# Nanobody Variants Against a GCN5-Related N-Acetyltransferase

The target is a GCN5-related N-acetyltransferase from Pseudomonadota: MLKNANLTITAWDGEILVGISRSLTDFAYVAYLADLAVDQQYQRTGIGKQLIEETKSRLRLECMIVLLAAPKANEYYGHIGFEHNPRAWTLKK

The starting nanobody, numbered sequentially along its chain: QLQLVESGGGLVQAGGSMRLSCAASGTIIANNVGWHRQAPGKQRELVAKIFNDEAEYDDSVKGRFTISRDNTKNTVYLQMNSLKVEDTAVYYCAAFGPKPPFRRYWGQGTQVTVSS

The predicted pose of the binder on its target:
């Protein structure tokens, strides 16, 4: 989890945090979506998609949102509009 | 601010029908509205919800209740058919507001009483 995320959007039910997105971005070129979490009771309610749409609205039109999905979540992002990009490269420590 | 007002409750005989309305006085996340109920001595429970015109229902009401919405009136409905005594409860609608941080708002509730 990035403590230095500079774009954070939340959803609440009373005092209970039920959804959050955290991104690291320059707002213009790329936004790395470091964390997207929705409380289990609120999944399939659209809160996750709303968090992502709000993130997009804060970025310039050409800004790309990028993430590395956990292996078991790899198909979720396709269902909400993300594309696999074969040009991604990682450098191990 | 978002205000939600339920209406349409009352007394009905078992086997009857009733339609509840939830009118919003401000902009809602139009695709994220739910109906809940609280029977005497029980916890509030989700009955039906609607998202992107897809509805989901608690097993106890499937086939009997239908959730729908009218975008022109900013209103969500719960059509309740084949009512049973165990459907007796206060019915609440809930919705998330349109601006972040996204918050859930509740109505004041409307009483539904099903007599045998």
């Amino acid at each position: 989890m990035l403590k230095n995320a500079n774009l954070t959007i939340t959803a609440w039910d009373g005092e209970i945090l039920v959804g959050i997105s955290r991104s690291l971005t320059d707002f213009a070129y790329v936004a790395y979506l470091a964390d997207l979490a929705v409380d289990q009771q609120y999944q399939r309610t659209g809160i996750g998609k709303q968090l992502i749409e709000e993130t997009k609205s804060r970025l310039r039109l050409e800004c790309m949102i990028v993430l590395l999905a956990a292996p078991k979540a790899n198909e979720y992002y396709g269902h909400i509009g993300f594309e696999h990009n074969p040009r991604a490269w990682t450098l191990k420590k | 601010q978002l205000q939600l007002v339920e209406s349409g409750g009352g007394l009905v005989q078992a086997g009857g029908s009733m339609r509840l309305s939830c009118a919003a006085s401000g902009t809602i996340i139009a695709n994220n509205v739910g109906w809940h109920r609280q029977a005497p001595g029980k916890q509030r429970e989700l009955v039906a919800k609607i998202f992107n015109d897809e509805a989901e229902y608690d097993d106890s009401v499937k086939g009997r209740f239908t959730i729908s919405r009218d975008n022109t009136k900013n209103t969500v409905y719960l059509q309740m058919n084949s009512l049973k005594v165990e459907d007796t409860a206060v019915y609440y609608c809930a919705a998330f507001g349109p601006k972040p941080p996204f918050r859930r708002y509740w109505g004041q509730g409307t009483q539904v009483t099903v007599s045998s």

All structures and binding outcomes here are predictions from modeled interfaces, not measurements.

## Variant 1

In the binder's CDR3, P98 has no consistent target contact, while P100 rests against target E54. What happens with P to Y at both positions 98 and 100?

Computed binding goes up, and this variant becomes the current lead. Y98 meets target Q50, while Y100 contacts target I9 and E54 and hydrogen-bonds to the T10 backbone. Binder I29 gains target G46, though binder N32 and F102 lose hydrogen bonds to target T45 and T10, respectively. The larger rings probably cover more surface, but neither can be credited alone.

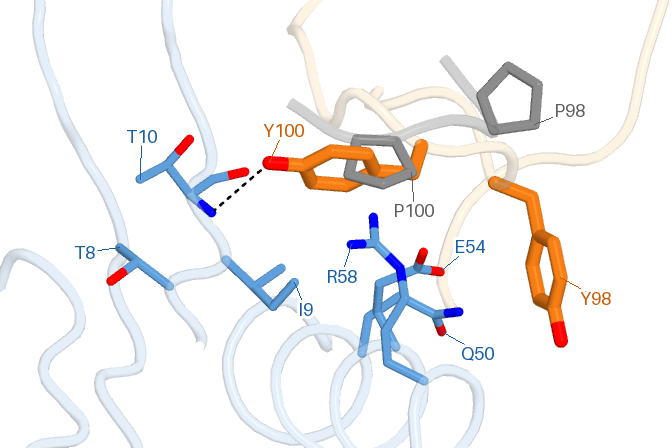
P to Y at positions 98 and 100 near target I9, T10, Q50 and E54, with old side chains gray, new ones orange and target residues blue. In every panel, a dashed line is a polar contact in that particular model; the text counts only contacts that most of the models share.

## Variant 2

Binder A30, in CDR1, grazes target T45 and G46, while Y100 engages target I9, T10 and E54. How does A to H at position 30 fare with Y to H at position 100?

The pair is predicted to be strongly deleterious. No reliable pose emerges, so contacts cannot explain the loss or assign it to either mutation.

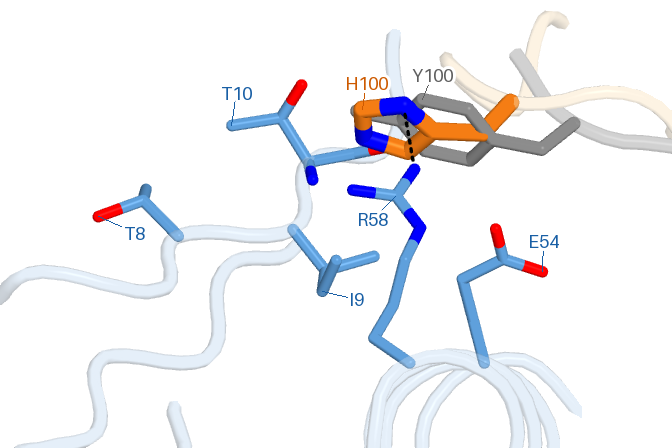
Y to H at position 100, beside target I9, T10 and E54.

## Variant 3

Binder F102, in CDR3, sits between target strand residues I9 and A11 and helix residues Q50, L51 and E54, pairing backbones with target W12. What does F to I at position 102 do?

Computed binding falls sharply, and the nanobody's placement becomes uncertain. Isoleucine is also hydrophobic, so the site probably needs the size or flat shape of the ring.

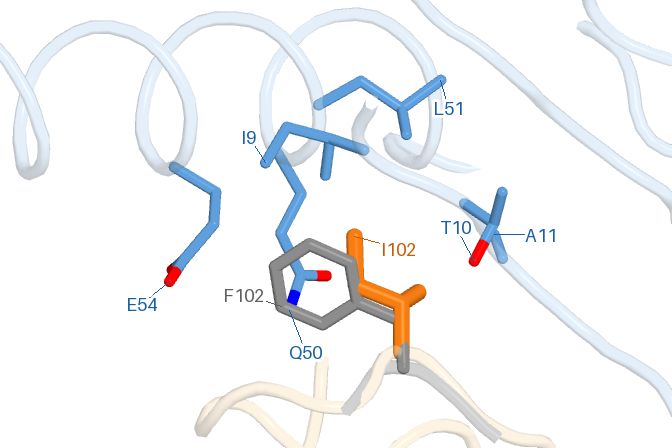
F to I at position 102, among target I9, A11, Q50, L51 and E54.

## Variant 4

Binder F51, in CDR2, lies along the target loop of R44, T45 and G46, whose edge A30 skims. What follows from A to V at position 30 plus F to H at position 51?

This is a far poorer predicted binder, with no dependable pose. Valine might crowd the loop, or polar histidine might cover it less well, but the effects cannot be separated.

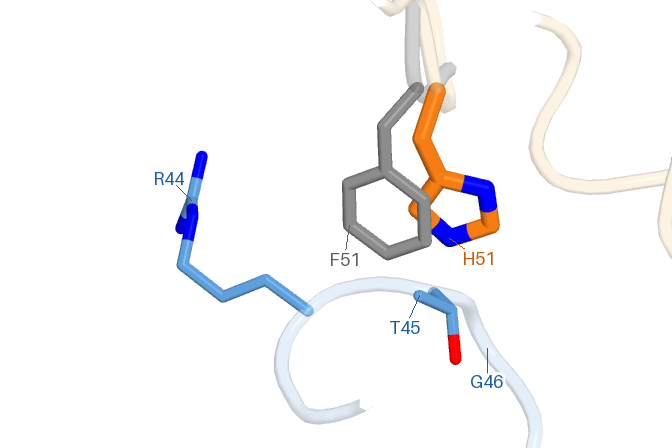
F to H at position 51, overlaid on the earlier pose beside target R44, T45 and G46.

## Variant 5

The binder's own E54, in CDR2, forms a salt bridge with target R44, and A30 brushes target T45 and G46. What about A to H at position 30 with E to D at position 54?

The variant underperforms badly in silico and yields no trustworthy contacts. Shorter aspartate may miss the arginine. Crowding at position 30 would also fit variants 2 and 4, although each carries a second mutation.

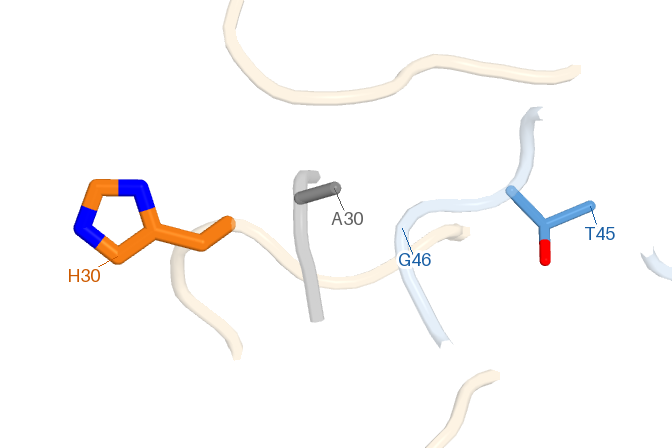
A to H at position 30, near target T45 and G46.

## Variant 6

Binder N32, in CDR1, only lightly contacts target R44 and T45, while F51 covers both and G46. What comes of N to S at position 32 and F to Y at position 51?

Computed binding rises greatly, and both mutations enter the current lead. S32 settles against target T45, Y51 keeps the same loop contacts, and binder K49 gains a hydrogen bond to the target Q43 backbone. Smaller serine may let the loop sit closer, while tyrosine's hydroxyl may suit its polar surroundings.

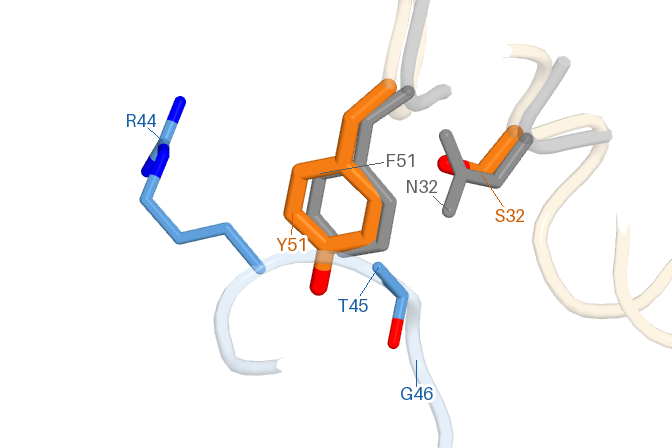
N to S at position 32 and F to Y at position 51, with target R44, T45 and G46.

## Variant 7

Binder R104, in CDR3, pairs backbones with target W12, leans on target D13 and Y42, and forms a salt bridge with that aspartate. How does R to A at position 104 compare?

It is a much poorer predicted binder and cannot be placed reliably. Alanine can still make backbone hydrogen bonds, so the missing charge and long side chain probably account for the loss.

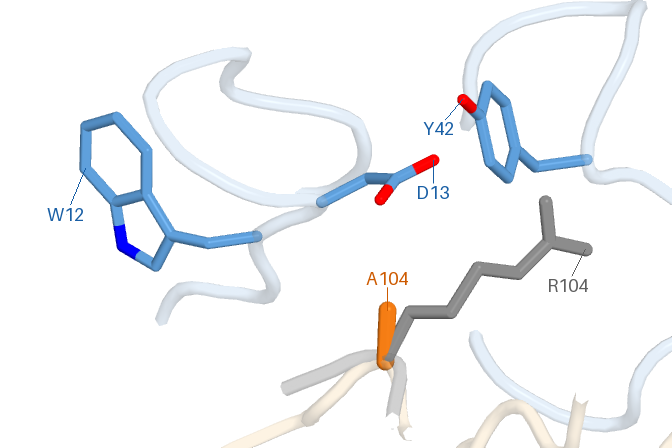
R to A at position 104, overlaid on the earlier pose near target W12, D13 and Y42.

## Variant 8

Binder Y98 rests against Q50 on the target helix. What is the effect of Y to S at position 98?

The mutation is predicted to be beneficial and joins the current lead. S98 hydrogen-bonds to target Q50 through its backbone, perhaps because a small side chain lets the main chain approach. The ring at this position appears dispensable.

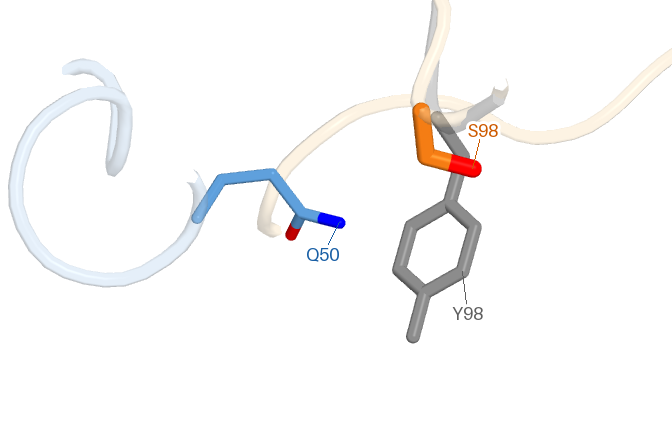
Y to S at position 98, beside target Q50.

## Variant 9

Binder R103, in CDR3, makes only glancing contact with target W12 and G14. Where does R to Y at position 103 take the design?

Computed binding goes down steeply. Y103 lies against target W12, while binder E56 loses its packing against target R44. These modest changes do not readily explain so large a drop.

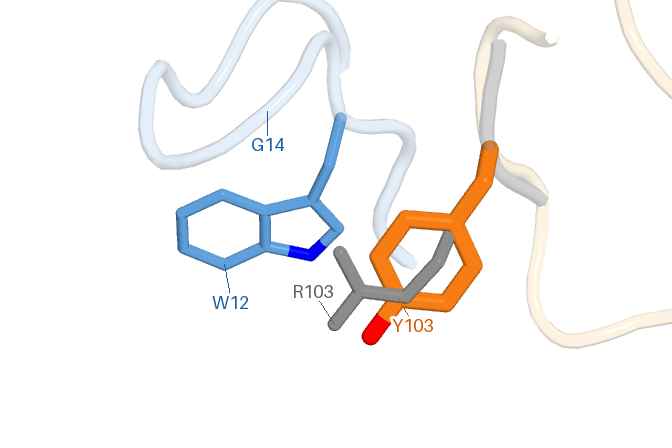
R to Y at position 103, near target W12 and G14.

## Variant 10

Binder Y51 covers target R44, T45 and G46. What happens on reverting Y to F at position 51?

The reversion underperforms in silico, so tyrosine stays. Phenylalanine touches the same residues, leaving the hydroxyl as the difference. This supports a contribution from tyrosine in variant 6, perhaps through polarity, though no specific hydrogen bond explains it.

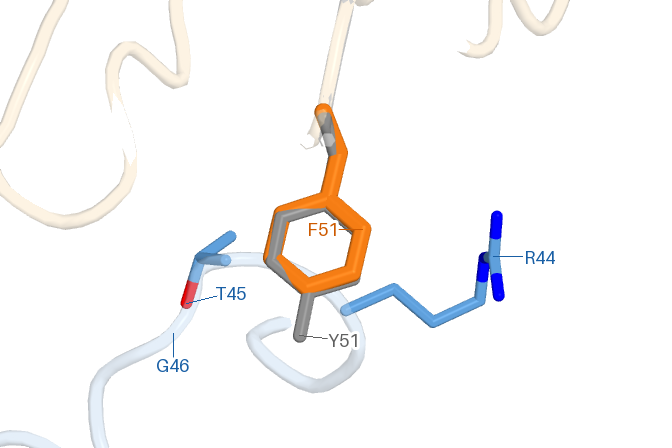
Y to F at position 51, against target R44, T45 and G46.

## Variant 11

Binder I29, in CDR1, touches target G46 and Q50, where the loop runs into the helix. What does I to S at position 29 bring?

It is predicted to be highly deleterious. S29 holds no lasting contact, binder S98 loses its bond to target Q50, and binder E56 loses packing against target R44. New backbone hydrogen bonds, from binder S32 to target T45 and binder G97 to target Q50, apparently cannot replace isoleucine's nonpolar bulk.

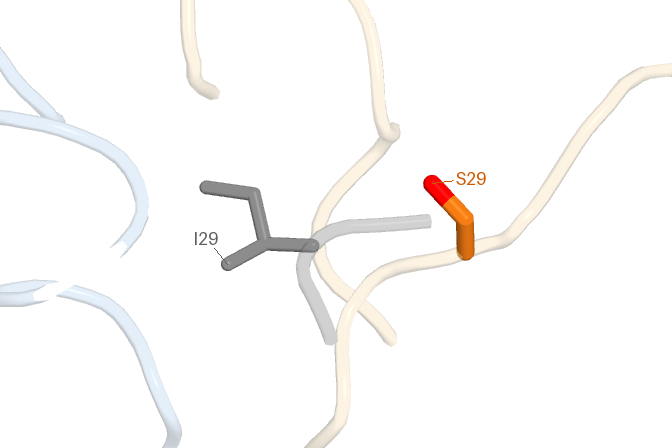
I to S at position 29, with the earlier binder overlaid on the new pose.

## Variant 12

In CDR3, binder F96 nestles against target V18, Y42 and I47, while F102 spans the target strand and helix. How do F to I at position 96 and F to M at position 102 perform?

They make a far poorer predicted binder whose pose is unresolved. Nonaromatic replacements may fill these largely hydrophobic sites badly, as variant 3 suggests, but the share due to position 96 is unknown.

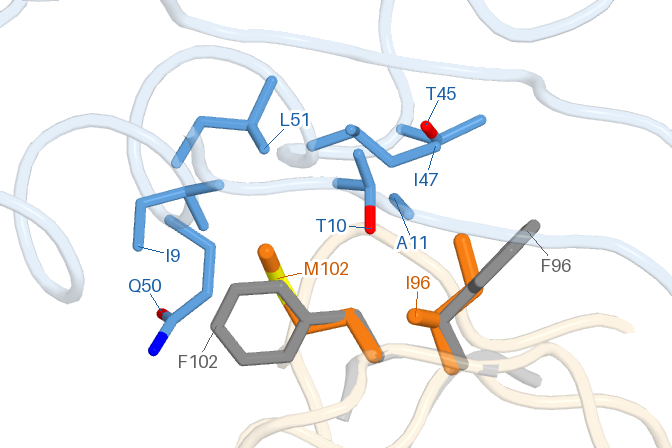
F to I at position 96 and F to M at position 102, near target I9, A11, I47 and L51.

## Variant 13

Binder E56, in CDR2, lies against target R44 in a salt bridge, and Y100 engages target I9, T10 and E54. What results from E to A at position 56 with Y to L at position 100?

Computed binding drops far below that of the current lead. A56 has no stable partner, L100 keeps only target E54, and binder K49 and S98 lose their hydrogen bonds. Removing the charge and removing the hydroxyl-bearing ring could both contribute.

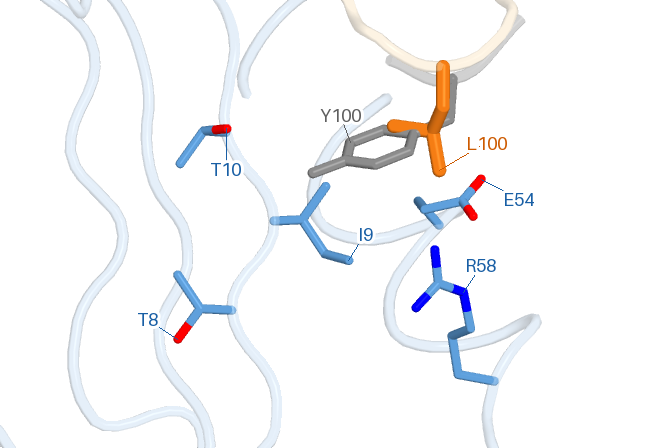
Y to L at position 100, near target I9, T10 and E54.

## Variant 14

Binder Y51 and E56 both contact target R44, with Y51 extending over T45 and G46. What if Y to N at position 51 accompanies E to D at position 56?

The pair is predicted to be deleterious. N51 merely skims the target loop, and D56 loses steady contact. Binder S32, K49 and E54 also lose their loop interactions, while binder I29, N31 and N52 pick up target I47, T45 and R44, respectively. The shorter side chains seem to shift the interface into a less favorable arrangement.

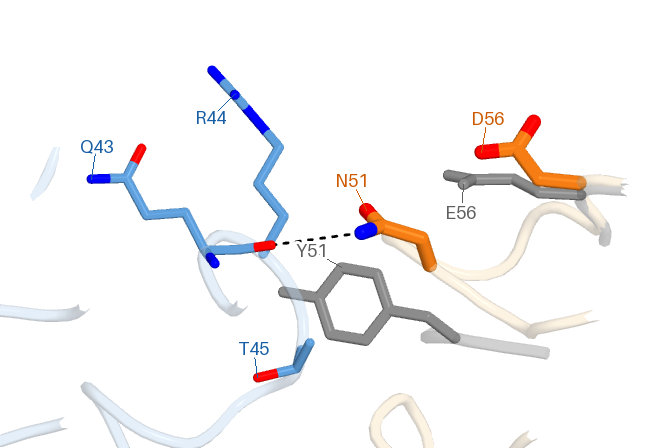
Y to N at position 51 and E to D at position 56 near target Q43, R44 and T45, with the earlier binder overlaid on the new pose.

## Variant 15

Binder Y100 and F102 share target I9 and E54, and Y100 also bonds to the target T10 backbone. How does Y to D at position 100 fare with F to I at position 102?

In silico, the variant underperforms by a wide margin. D100 loses the T10 bond but gains a salt bridge with target R58. I102 pairs backbones with target T10 and W12 and keeps A11, Q50 and L51, yet loses I9 and E54. The added polar contacts probably cannot offset the missing rings.

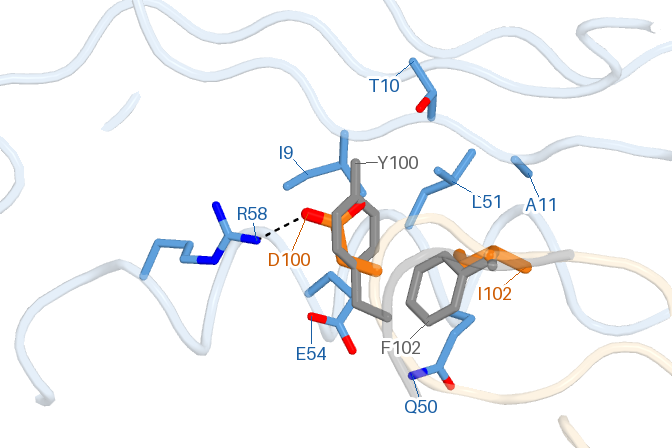
Y to D at position 100 and F to I at position 102, near target I9, T10, L51, E54 and R58.

## Variant 16

Binder E56 pairs with the charge of target R44, while Y100 reaches target I9, T10 and E54. What do E to Y at position 56 and Y to I at position 100 yield?

Computed binding goes down. Y56 finds no consistent contact, and I100 retains only target E54. Binder F102 gains a backbone bond with target T10, while S98 loses its bond to target Q50. As in variant 13, the lost salt bridge and shorter reach at position 100 are both plausible causes.

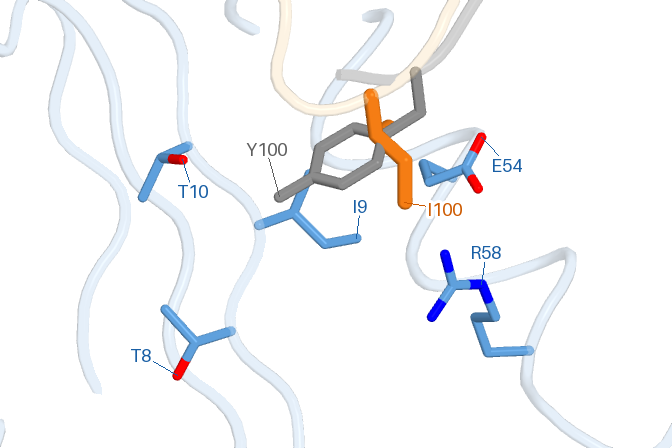
Y to I at position 100, near target I9, T10 and E54.

## What the predictions favor

The best design is variant 8, a far better predicted binder than the start, with a moderately confident modeled interface. It carries N to S at position 32, F to Y at position 51, P to S at position 98 and P to Y at position 100.

Its sequence is: QLQLVESGGGLVQAGGSMRLSCAASGTIIANSVGWHRQAPGKQRELVAKIYNDEAEYDDSVKGRFTISRDNTKNTVYLQMNSLKVEDTAVYYCAAFGSKYPFRRYWGQGTQVTVSS

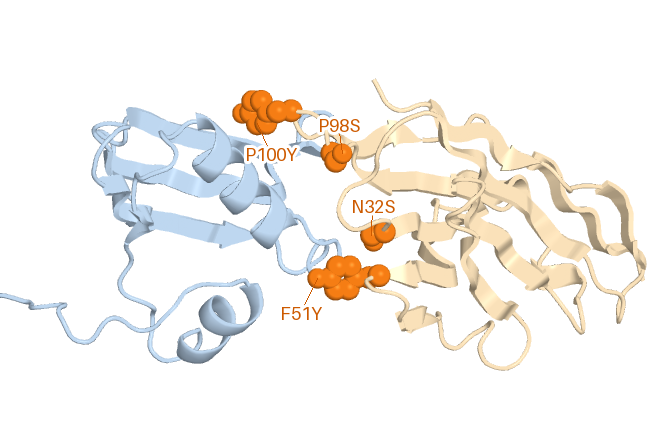
The final complex, with the target pale blue, the binder pale orange and side chains that differ from the start as orange spheres.

Along the target's strands and helix, the predictions favor aromatic CDR3 residues: F102 most clearly, with F96 and Y100 supported only by paired mutations. They also favor long, positive R104 beside target D13, and hydrophobic I29 and small S98 near target Q50. Around the target loop from Q43 to G46, they favor binder Y51, in a setting of compact S32, hydrogen-bonding K49, and glutamates at positions 54 and 56 that reach target R44.

They argue against swapping the rings at binder positions 96, 100 and 102 for nonaromatic side chains, trimming I29 or R104, placing tyrosine at position 103 and, less certainly, enlarging A30 or shortening the CDR2 glutamates.